# Shaping a minibinder against GreA

A phenylalanine juts from a helix of GreA, a transcription elongation factor from the Parcubacteria group, at one end of the site this three-helix minibinder covers. Every structure and binding change here is computed by a model, not measured.

Target: MSQQIYLTKEKYEELKKELKERETIIRQKIAEDLKHAKEMGDLSENAAYSQAKNDKAFNDGKIMELEYILNHCEIIEKSEKNDKVEIGSTVKLQDENNKILEYKIVGPEESDPLKNLISYQSPLGQKLLNKKECEEIKLEKPDKTFKKYKIISIN

Starting binder: MSYKEFKEELKKELKKEAKEVERYIIKGEDEKALKLALKALKEAKKYGVNEMINILGHYLFLIPN

Computed backbone of the complex, before any changes:
């Protein structure tokens, strides 16, 4: 099933900047690396040429990926109401030990679990979407026990 | 190696590491699970392997620290 790509405006502009850098500065540097490697002669045993070719293939592929994302995304803005969890919401959770955890629900291209940015496609994100303050969620661990959380605020 | 082939090979390796994280969680070896999940997650983020970011992030969320 094809999934719709959602981006915040901020992330959209960030990806657009990356695309421009890859199409201009980075592409030019790789072209220069290829030229320098070719001027050294024997291309069949030239590690610099092989590396530059790999860099080009990788950059070209990333450019195609970014173009697809930017041309097929829907830019979303969080509503001003905080009555339920939606994409863009910041959610505070309380675990069974009364520890407070804070996460922002984002699209997959913005996901960074180390910065508490979780994708709406992730198991936690899916459990949180459309939930209201004071609702409880459960996550099943691989050992078949459960971790429970209560939504204490939505912003 | 093409960009697509590189990402697919990396994804296969990250899936193996994710299964090992799961095994450590089942065994209650939380420190080992955390170390491996963090290592694998950093690699997934570096190359934008979104499926693995979601899976490894979920395991990281489940592991006590």
């Amino acid at each position: 099933m094809s999934q719709q790509i959602y981006l915040t405006k901020e992330k959209y502009e960030e990806l657009k900047k990356e695309l421009k850098e890859r199409e201009t500065i980075i592409r030019q540097k790789i072209a220069e690396d290829l030229k320098h490697a070719k001027e050294m002669g024997d291309l069949s045993e030239n590690a610099a040429y092989s590396q530059a070719k790999n860099d080009k293939a990788f950059n070209d592929g990333k450019i195609m990926e970014l173009e697809y994302i930017l041309n097929h995304c829907e830019i979303i803005e969080k509503s001003e109401k905080n009555d339920k969890v939606e994409i863009g919401s910041t959610v505070k959770l309380q675990d069974e030990n009364n520890k407070i955890l804070e996460y922002k629900i984002v699209g997959p291209e913005e996901s960074d679990p180390l910065k508490n940015l979780i994708s709406y496609q992730s198991p936690l994100g899916q459990k949180l979407l459309n939930k209201k303050e004071c609702e409880e969620i459960k996550l099943e661990k691989p050992d078949k026990t459960f971790k429970k959380y209560k939504i204490i605020s939505i912003n | 190696m093409s960009y697509k082939e590189f990402k697919e090979e990396l994804k296969k390796e990250l899936k193996k590491e994710a299964k090992e994280v799961e095994r450590y969680i089942i065994k209650g070896e939380d420190e080992k699970a955390l170390k491996l999940a963090l290592k694998a997650l950093k690699e997934a983020k570096k190359y934008g392997v979104n499926e693995m970011i979601n899976i490894l992030g979920h395991y990281l969320f489940l592991i006590p620290n």

Each round makes substitutions in the parent, the best binder so far.

## The first helix and its neighbors

Do isoleucine in place of Ser2, arginine in place of Lys7 and leucine in place of Ile53 push affinity up or down? Ser2, in the opening loop, has no steady partner; Lys7 pairs with GreA's Glu65, and third-helix Ile53 rests on its Pro113.

Down, by prediction. Arg7 keeps the salt bridge, but Leu53 shifts to the target's Ser111 and the binder's Tyr3 loses some packing, possibly signs of a poorer fit.

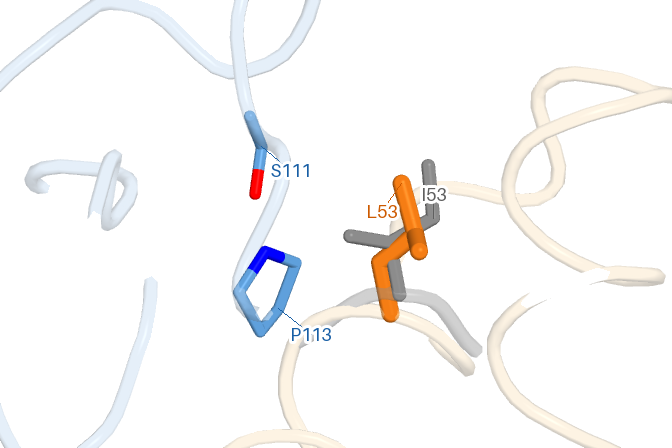
Leucine in place of Ile53 near GreA's Ser111 and Pro113, with the old side chain gray, the new orange and the target blue. Dashes in these pictures mark polar contacts in a single prediction; the text counts only contacts that most of the models share.

Say we engineer phenylalanine in place of Tyr3, lysine in place of Ile25 and valine in place of Ile53: gain, loss or no real change? Tyr3 lies across GreA's Phe58, Gly61, Lys62 and Glu65, hydrogen-bonding to the last, while Ile25 meets its Pro142.

A predicted loss. Val53 keeps its contact, but Phe3 cannot make the hydrogen bond, and Lys25 brings positive charge near the target's Lys141. Either could contribute.

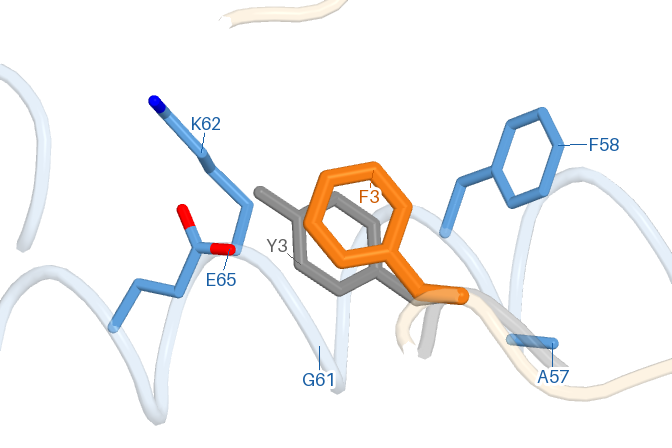
Phenylalanine in place of Tyr3 beside GreA's Phe58, Gly61, Lys62 and Glu65.

Are serine in place of Tyr3, methionine in place of Ile25 and asparagine in place of Gly57 deleterious? Gly57, on the third helix, only grazes GreA's Pro113.

Yes, severely, in the model, which cannot place this binder reliably. Losing the ring or crowding the glycine's position are plausible causes.

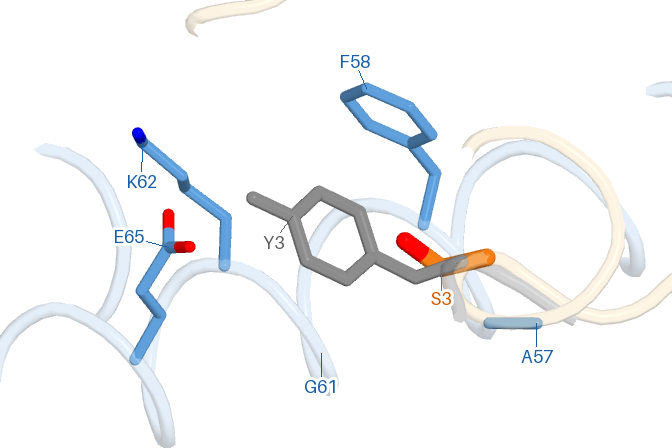
Serine in place of Tyr3, overlaid on the parent's pose near GreA's Phe58 and Glu65.

How would you tag phenylalanine in place of Lys4 with glutamate in place of Leu38: better, worse or tie? Lys4 has no steady partner, and second-helix Leu38 brushes GreA's Leu114.

Better, by prediction, and this becomes the parent. Phe4 covers the target's Gly61 and Met64, where glycine's lack of a side chain probably leaves room for a ring. Glu38 and the binder's Lys42 and Leu60 now meet GreA's Leu114, so either substitution may help.

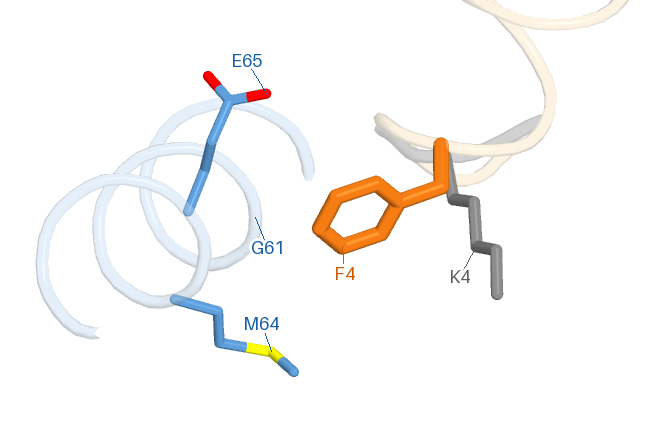
Phenylalanine in place of Lys4 by GreA's Gly61, Met64 and Glu65.

With isoleucine in place of Tyr3 and leucine in place of Lys45, would the binder lose grip? Tyr3 spans GreA's helix; second-helix Lys45 touches its Asp112 and hydrogen-bonds to its Ser111 backbone.

No, the predicted grip is about the same, and the parent stays. Ile3 still covers the target's Phe58, Gly61 and Lys62, while Leu45 meets its Asp112 and Leu114. Nonpolar packing may offset the lost hydrogen bonds.

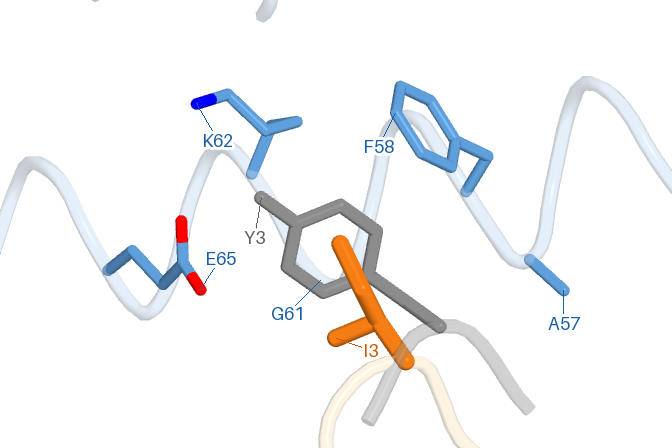
Isoleucine in place of Tyr3 beside GreA's Phe58, Gly61 and Lys62.

Would ordering glutamate in place of Tyr3, leucine in place of Glu38 and glutamine in place of Asn65 give a better binder? Besides Tyr3's helix contacts, Glu38 leans on GreA's Leu114 and terminal Asn65 hydrogen-bonds to its Lys99.

No, a far worse one is predicted. Glu3 touches only the target's Gly61, and Leu38 and Gln65 scarcely reach their partners. Three thinned contacts may add up.

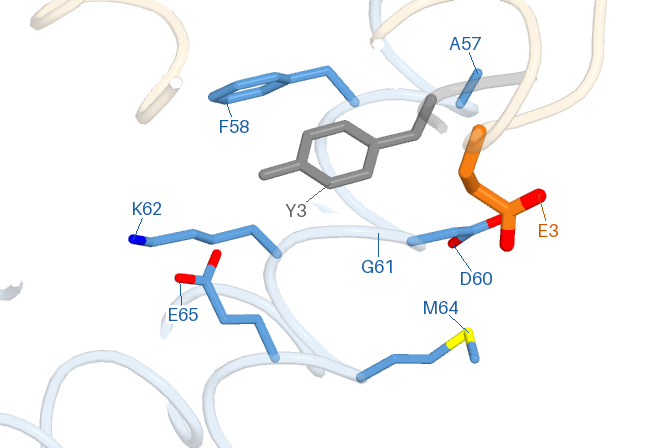
Glutamate in place of Tyr3 near GreA's Phe58, Gly61 and Glu65.

## The loops around GreA's Pro113 and Pro142

Do asparagine in place of Ile26 and alanine in place of Glu38 raise or lower affinity? First-helix Ile26 rests on GreA's Pro142, and Glu38 on its Leu114.

They lower it, the model says. Asn26 trades proline packing for a hydrogen bond to the target's Asp143 backbone, and Ala38 hardly reaches its Leu114. The new bond apparently fails to repay the lost packing.

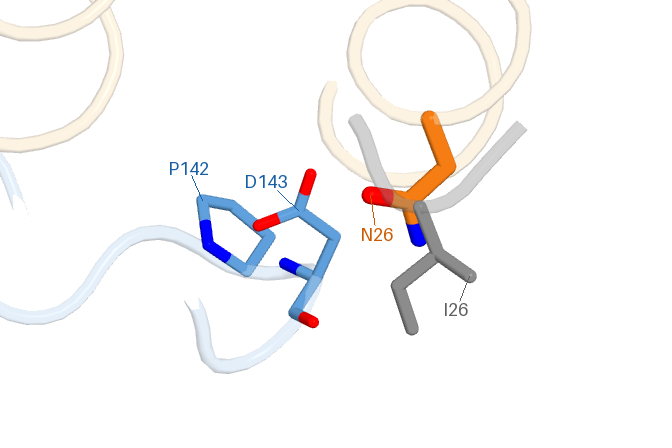
Asparagine in place of Ile26 by GreA's Pro142 and Asp143.

Suppose we put aspartate in place of Glu38 and tyrosine in place of Leu41: gain, loss or neither? Both touch GreA's Leu114, and Leu41 also its Pro113.

A large predicted loss. Tyr41 hydrogen-bonds to the target's Ser111 and Asp112, but Asp38 falls short and the binder's Lys42, Lys45 and Ile53 lose packing. The ring may be too bulky for this loop.

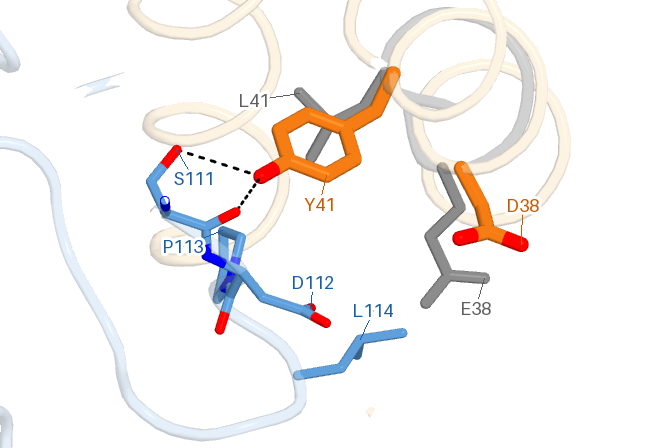
Tyrosine in place of Leu41 and aspartate in place of Glu38 along GreA's Ser111 to Leu114.

Are methionine in place of Lys45 and isoleucine in place of Leu62 harmful? Lys45 contacts GreA's Ser111 and Asp112; third-helix Leu62 touches its Leu139 and Lys141 and makes a backbone hydrogen bond with its Lys147.

No, they are predicted to be neutral, so the parent remains. Met45 stays on the target's Asp112, and Ile62 settles on its Lys141 and Pro142. Again, position 45 seems to manage without charge.

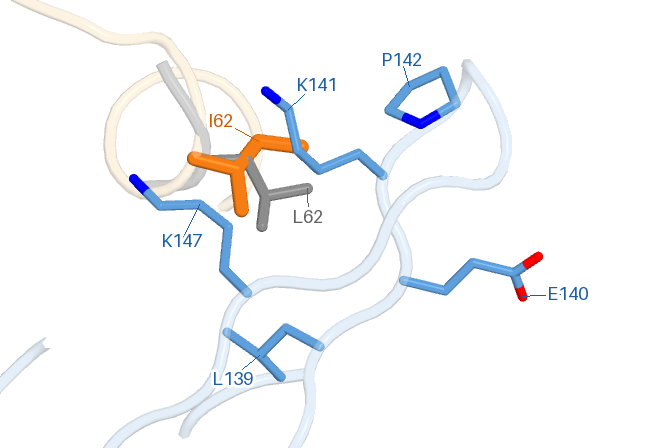
Isoleucine in place of Leu62 near GreA's Leu139, Lys141 and Pro142.

## The third helix and the chain ends

Better, worse or tie for phenylalanine in place of Met1, alanine in place of Gly57 and glutamate in place of Asn65? Met1 skims GreA's Ala57 and Phe58, Gly57 grazes its Pro113, and Asn65 bonds to its Lys99.

Worse, by prediction. Phe1 makes little contact, Ala57 packs on the target's Pro113, and Glu65 forms a salt bridge with its Lys99. The binder's Leu60 and Leu62 each lose a contact, so even a methyl group at 57 may nudge the helix.

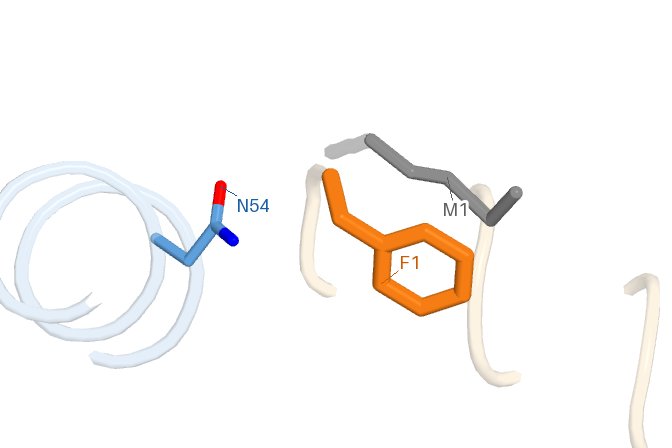
Phenylalanine in place of Met1 near GreA's Asn54.

Would histidine in place of Asn54 and aspartate in place of Gly57 loosen the grip? Asn54 sits on GreA's Ser122, with Gly57 close to its Pro113.

Yes, greatly, in the model. His54 adds the target's Gln121, and Asp57 hydrogen-bonds to its Ser111 and Ser119, yet the binder's Leu41, Lys42 and Lys45 lose packing. Wedging a charge into this tight spot probably displaces the second helix.

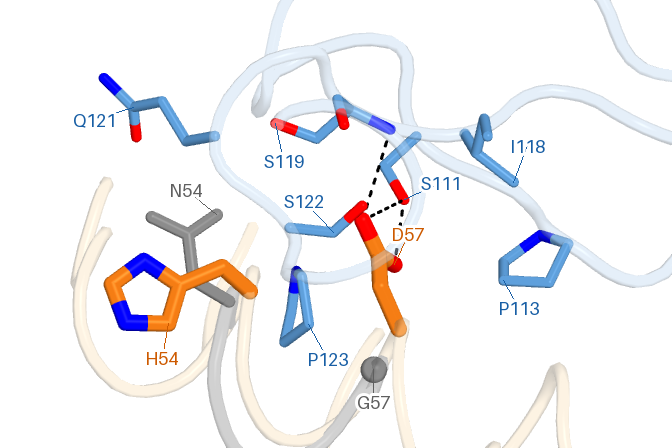
Histidine in place of Asn54 and aspartate in place of Gly57 among GreA's Ser111, Pro113, Ser119, Gln121 and Ser122.

Would arginine in place of Phe4, leucine in place of Glu38 and tyrosine in place of Ile63 make a better binder? Phe4 covers GreA's Gly61 and Met64, Glu38 meets its Leu114, and Ile63 brushes its Lys147.

No, a much worse one is predicted. Tyr63 finds the target's Lys141, but Arg4 has no steady partner and packing around its Leu114 thins. This seems to undo the earlier gain.

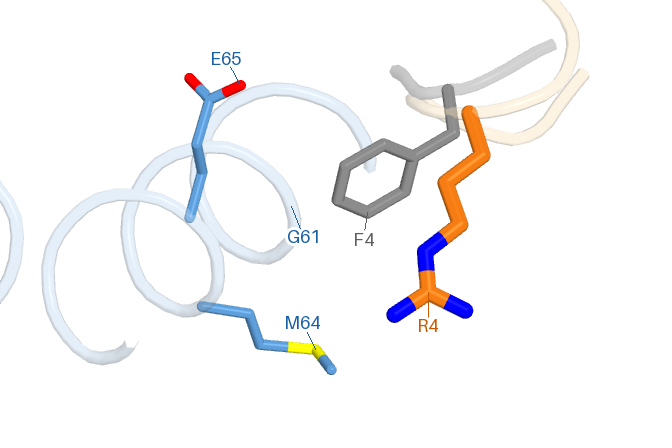
Arginine in place of Phe4 near GreA's Gly61, Met64 and Glu65.

## Contacts along the binder's helices

Does affinity rise or fall with glutamate in place of both Tyr3 and Phe4, plus leucine in place of Glu17? The two rings cover GreA's helix, while Glu17 has no steady partner.

It is predicted to fall. Glu3 retains only the target's Phe58, and neither Glu4 nor Leu17 holds a contact. Acids probably suit a nonpolar patch beside GreA's Glu65 poorly.

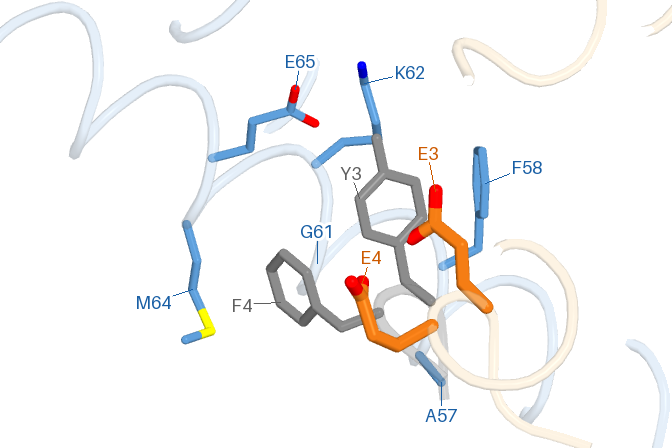
Glutamate in place of Tyr3 and Phe4 facing GreA's Phe58, Gly61, Met64 and Glu65.

Say we build serine in place of Tyr3, valine in place of Leu41 and methionine in place of Leu62: gain, loss or no change? The originals cover GreA's helix, its Pro113 and Leu114, and its Leu139 and Lys141, respectively.

A predicted loss. Val41 keeps both partners and Met62 shifts toward the target's Pro142, but Ser3 reaches only its Gly61. The lost bulk at position 3 is a likely contributor.

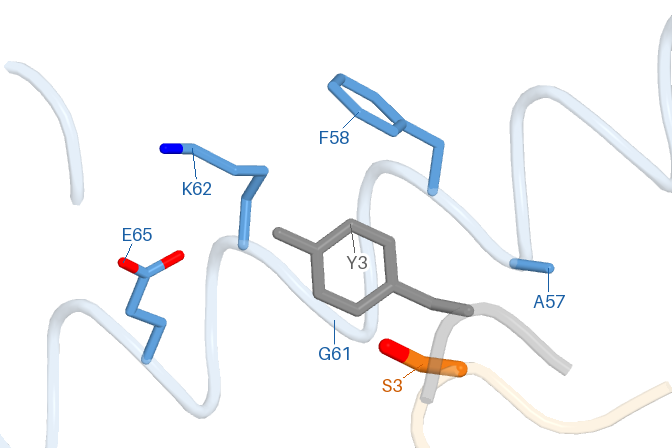
Serine in place of Tyr3 near GreA's Phe58, Gly61 and Glu65.

Are arginine in place of Lys42 and tryptophan in place of Tyr59 deleterious? Lys42 lies against GreA's Leu114, and Tyr59 against its Pro142.

No, the prediction is neutral, and the parent stays. Both keep their partners, presumably because each preserves the original chemistry.

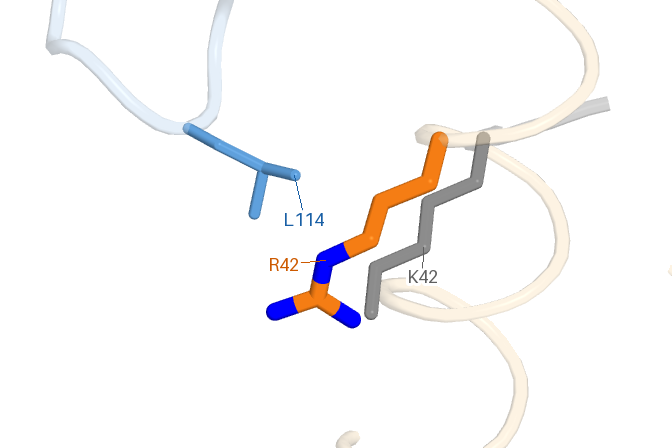
Arginine in place of Lys42 beside GreA's Leu114.

Which tag fits isoleucine in place of Val21, histidine in place of Asn50 and lysine in place of Pro64: better, worse or tie? Val21 has no steady partner, third-helix Asn50 touches GreA's Pro108 and hydrogen-bonds to its Glu109, and Pro64 grazes its Lys147.

Better, by prediction, and these are kept. His50 packs on both partners and bonds to the target's Pro108 backbone, while Lys64 makes a backbone hydrogen bond with its Lys99. Ile21 makes no steady contact. The ring or the freer backbone may help, though neither is tested alone.

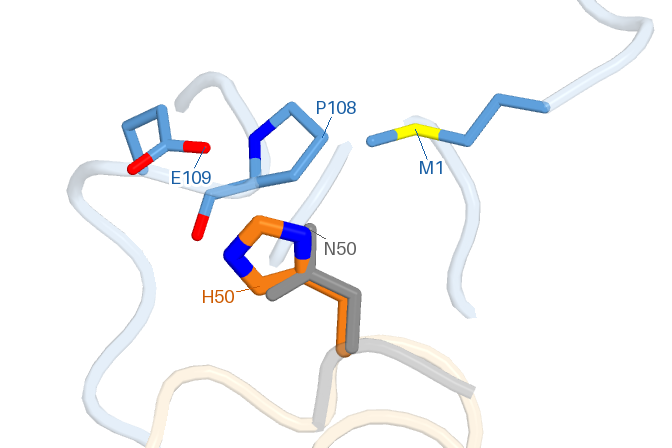
Histidine in place of Asn50 near GreA's Pro108 and Glu109.

## What GreA wants from a binder

The best design carries Phe4, Ile21, Glu38, His50 and Lys64. Its interface is confidently modelled, and it is predicted to bind far better than the start.

Final binder: MSYFEFKEELKKELKKEAKEIERYIIKGEDEKALKLAEKALKEAKKYGVHEMINILGHYLFLIKN

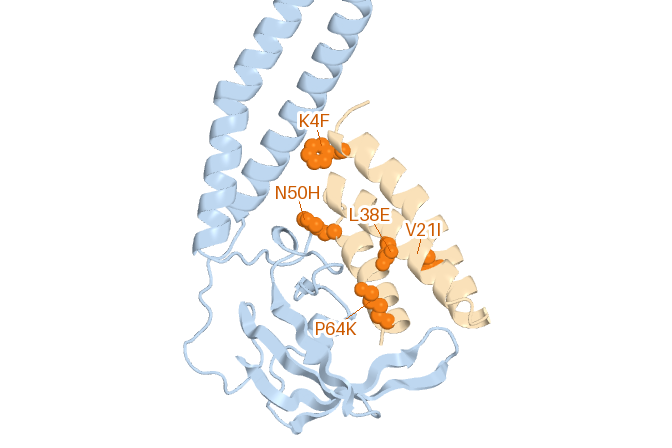
The final complex, with GreA pale blue, the binder pale orange and the substituted side chains as orange spheres.

The predictions favor bulky, largely nonpolar side chains at binder positions 3 and 4, over GreA's Phe58, Gly61 and Met64. They favor keeping isoleucines at 25 and 26 against its Pro142, and Leu41 and Ile53 against its Pro113. Glu38 and His50 arrive in improved designs, though always in company, and Glu38 has no steady contact in the final model. The binder's Phe61, never varied, fills a patch formed by the target's Leu101, Tyr103, Leu124, Leu139 and Tyr149. Positions 42, 45 and 59 appear tolerant.

The predictions discourage small or charged residues at 3, charge at 4, a ring at 41, any side chain at 57, and hydrogen bonds gained at the expense of packing.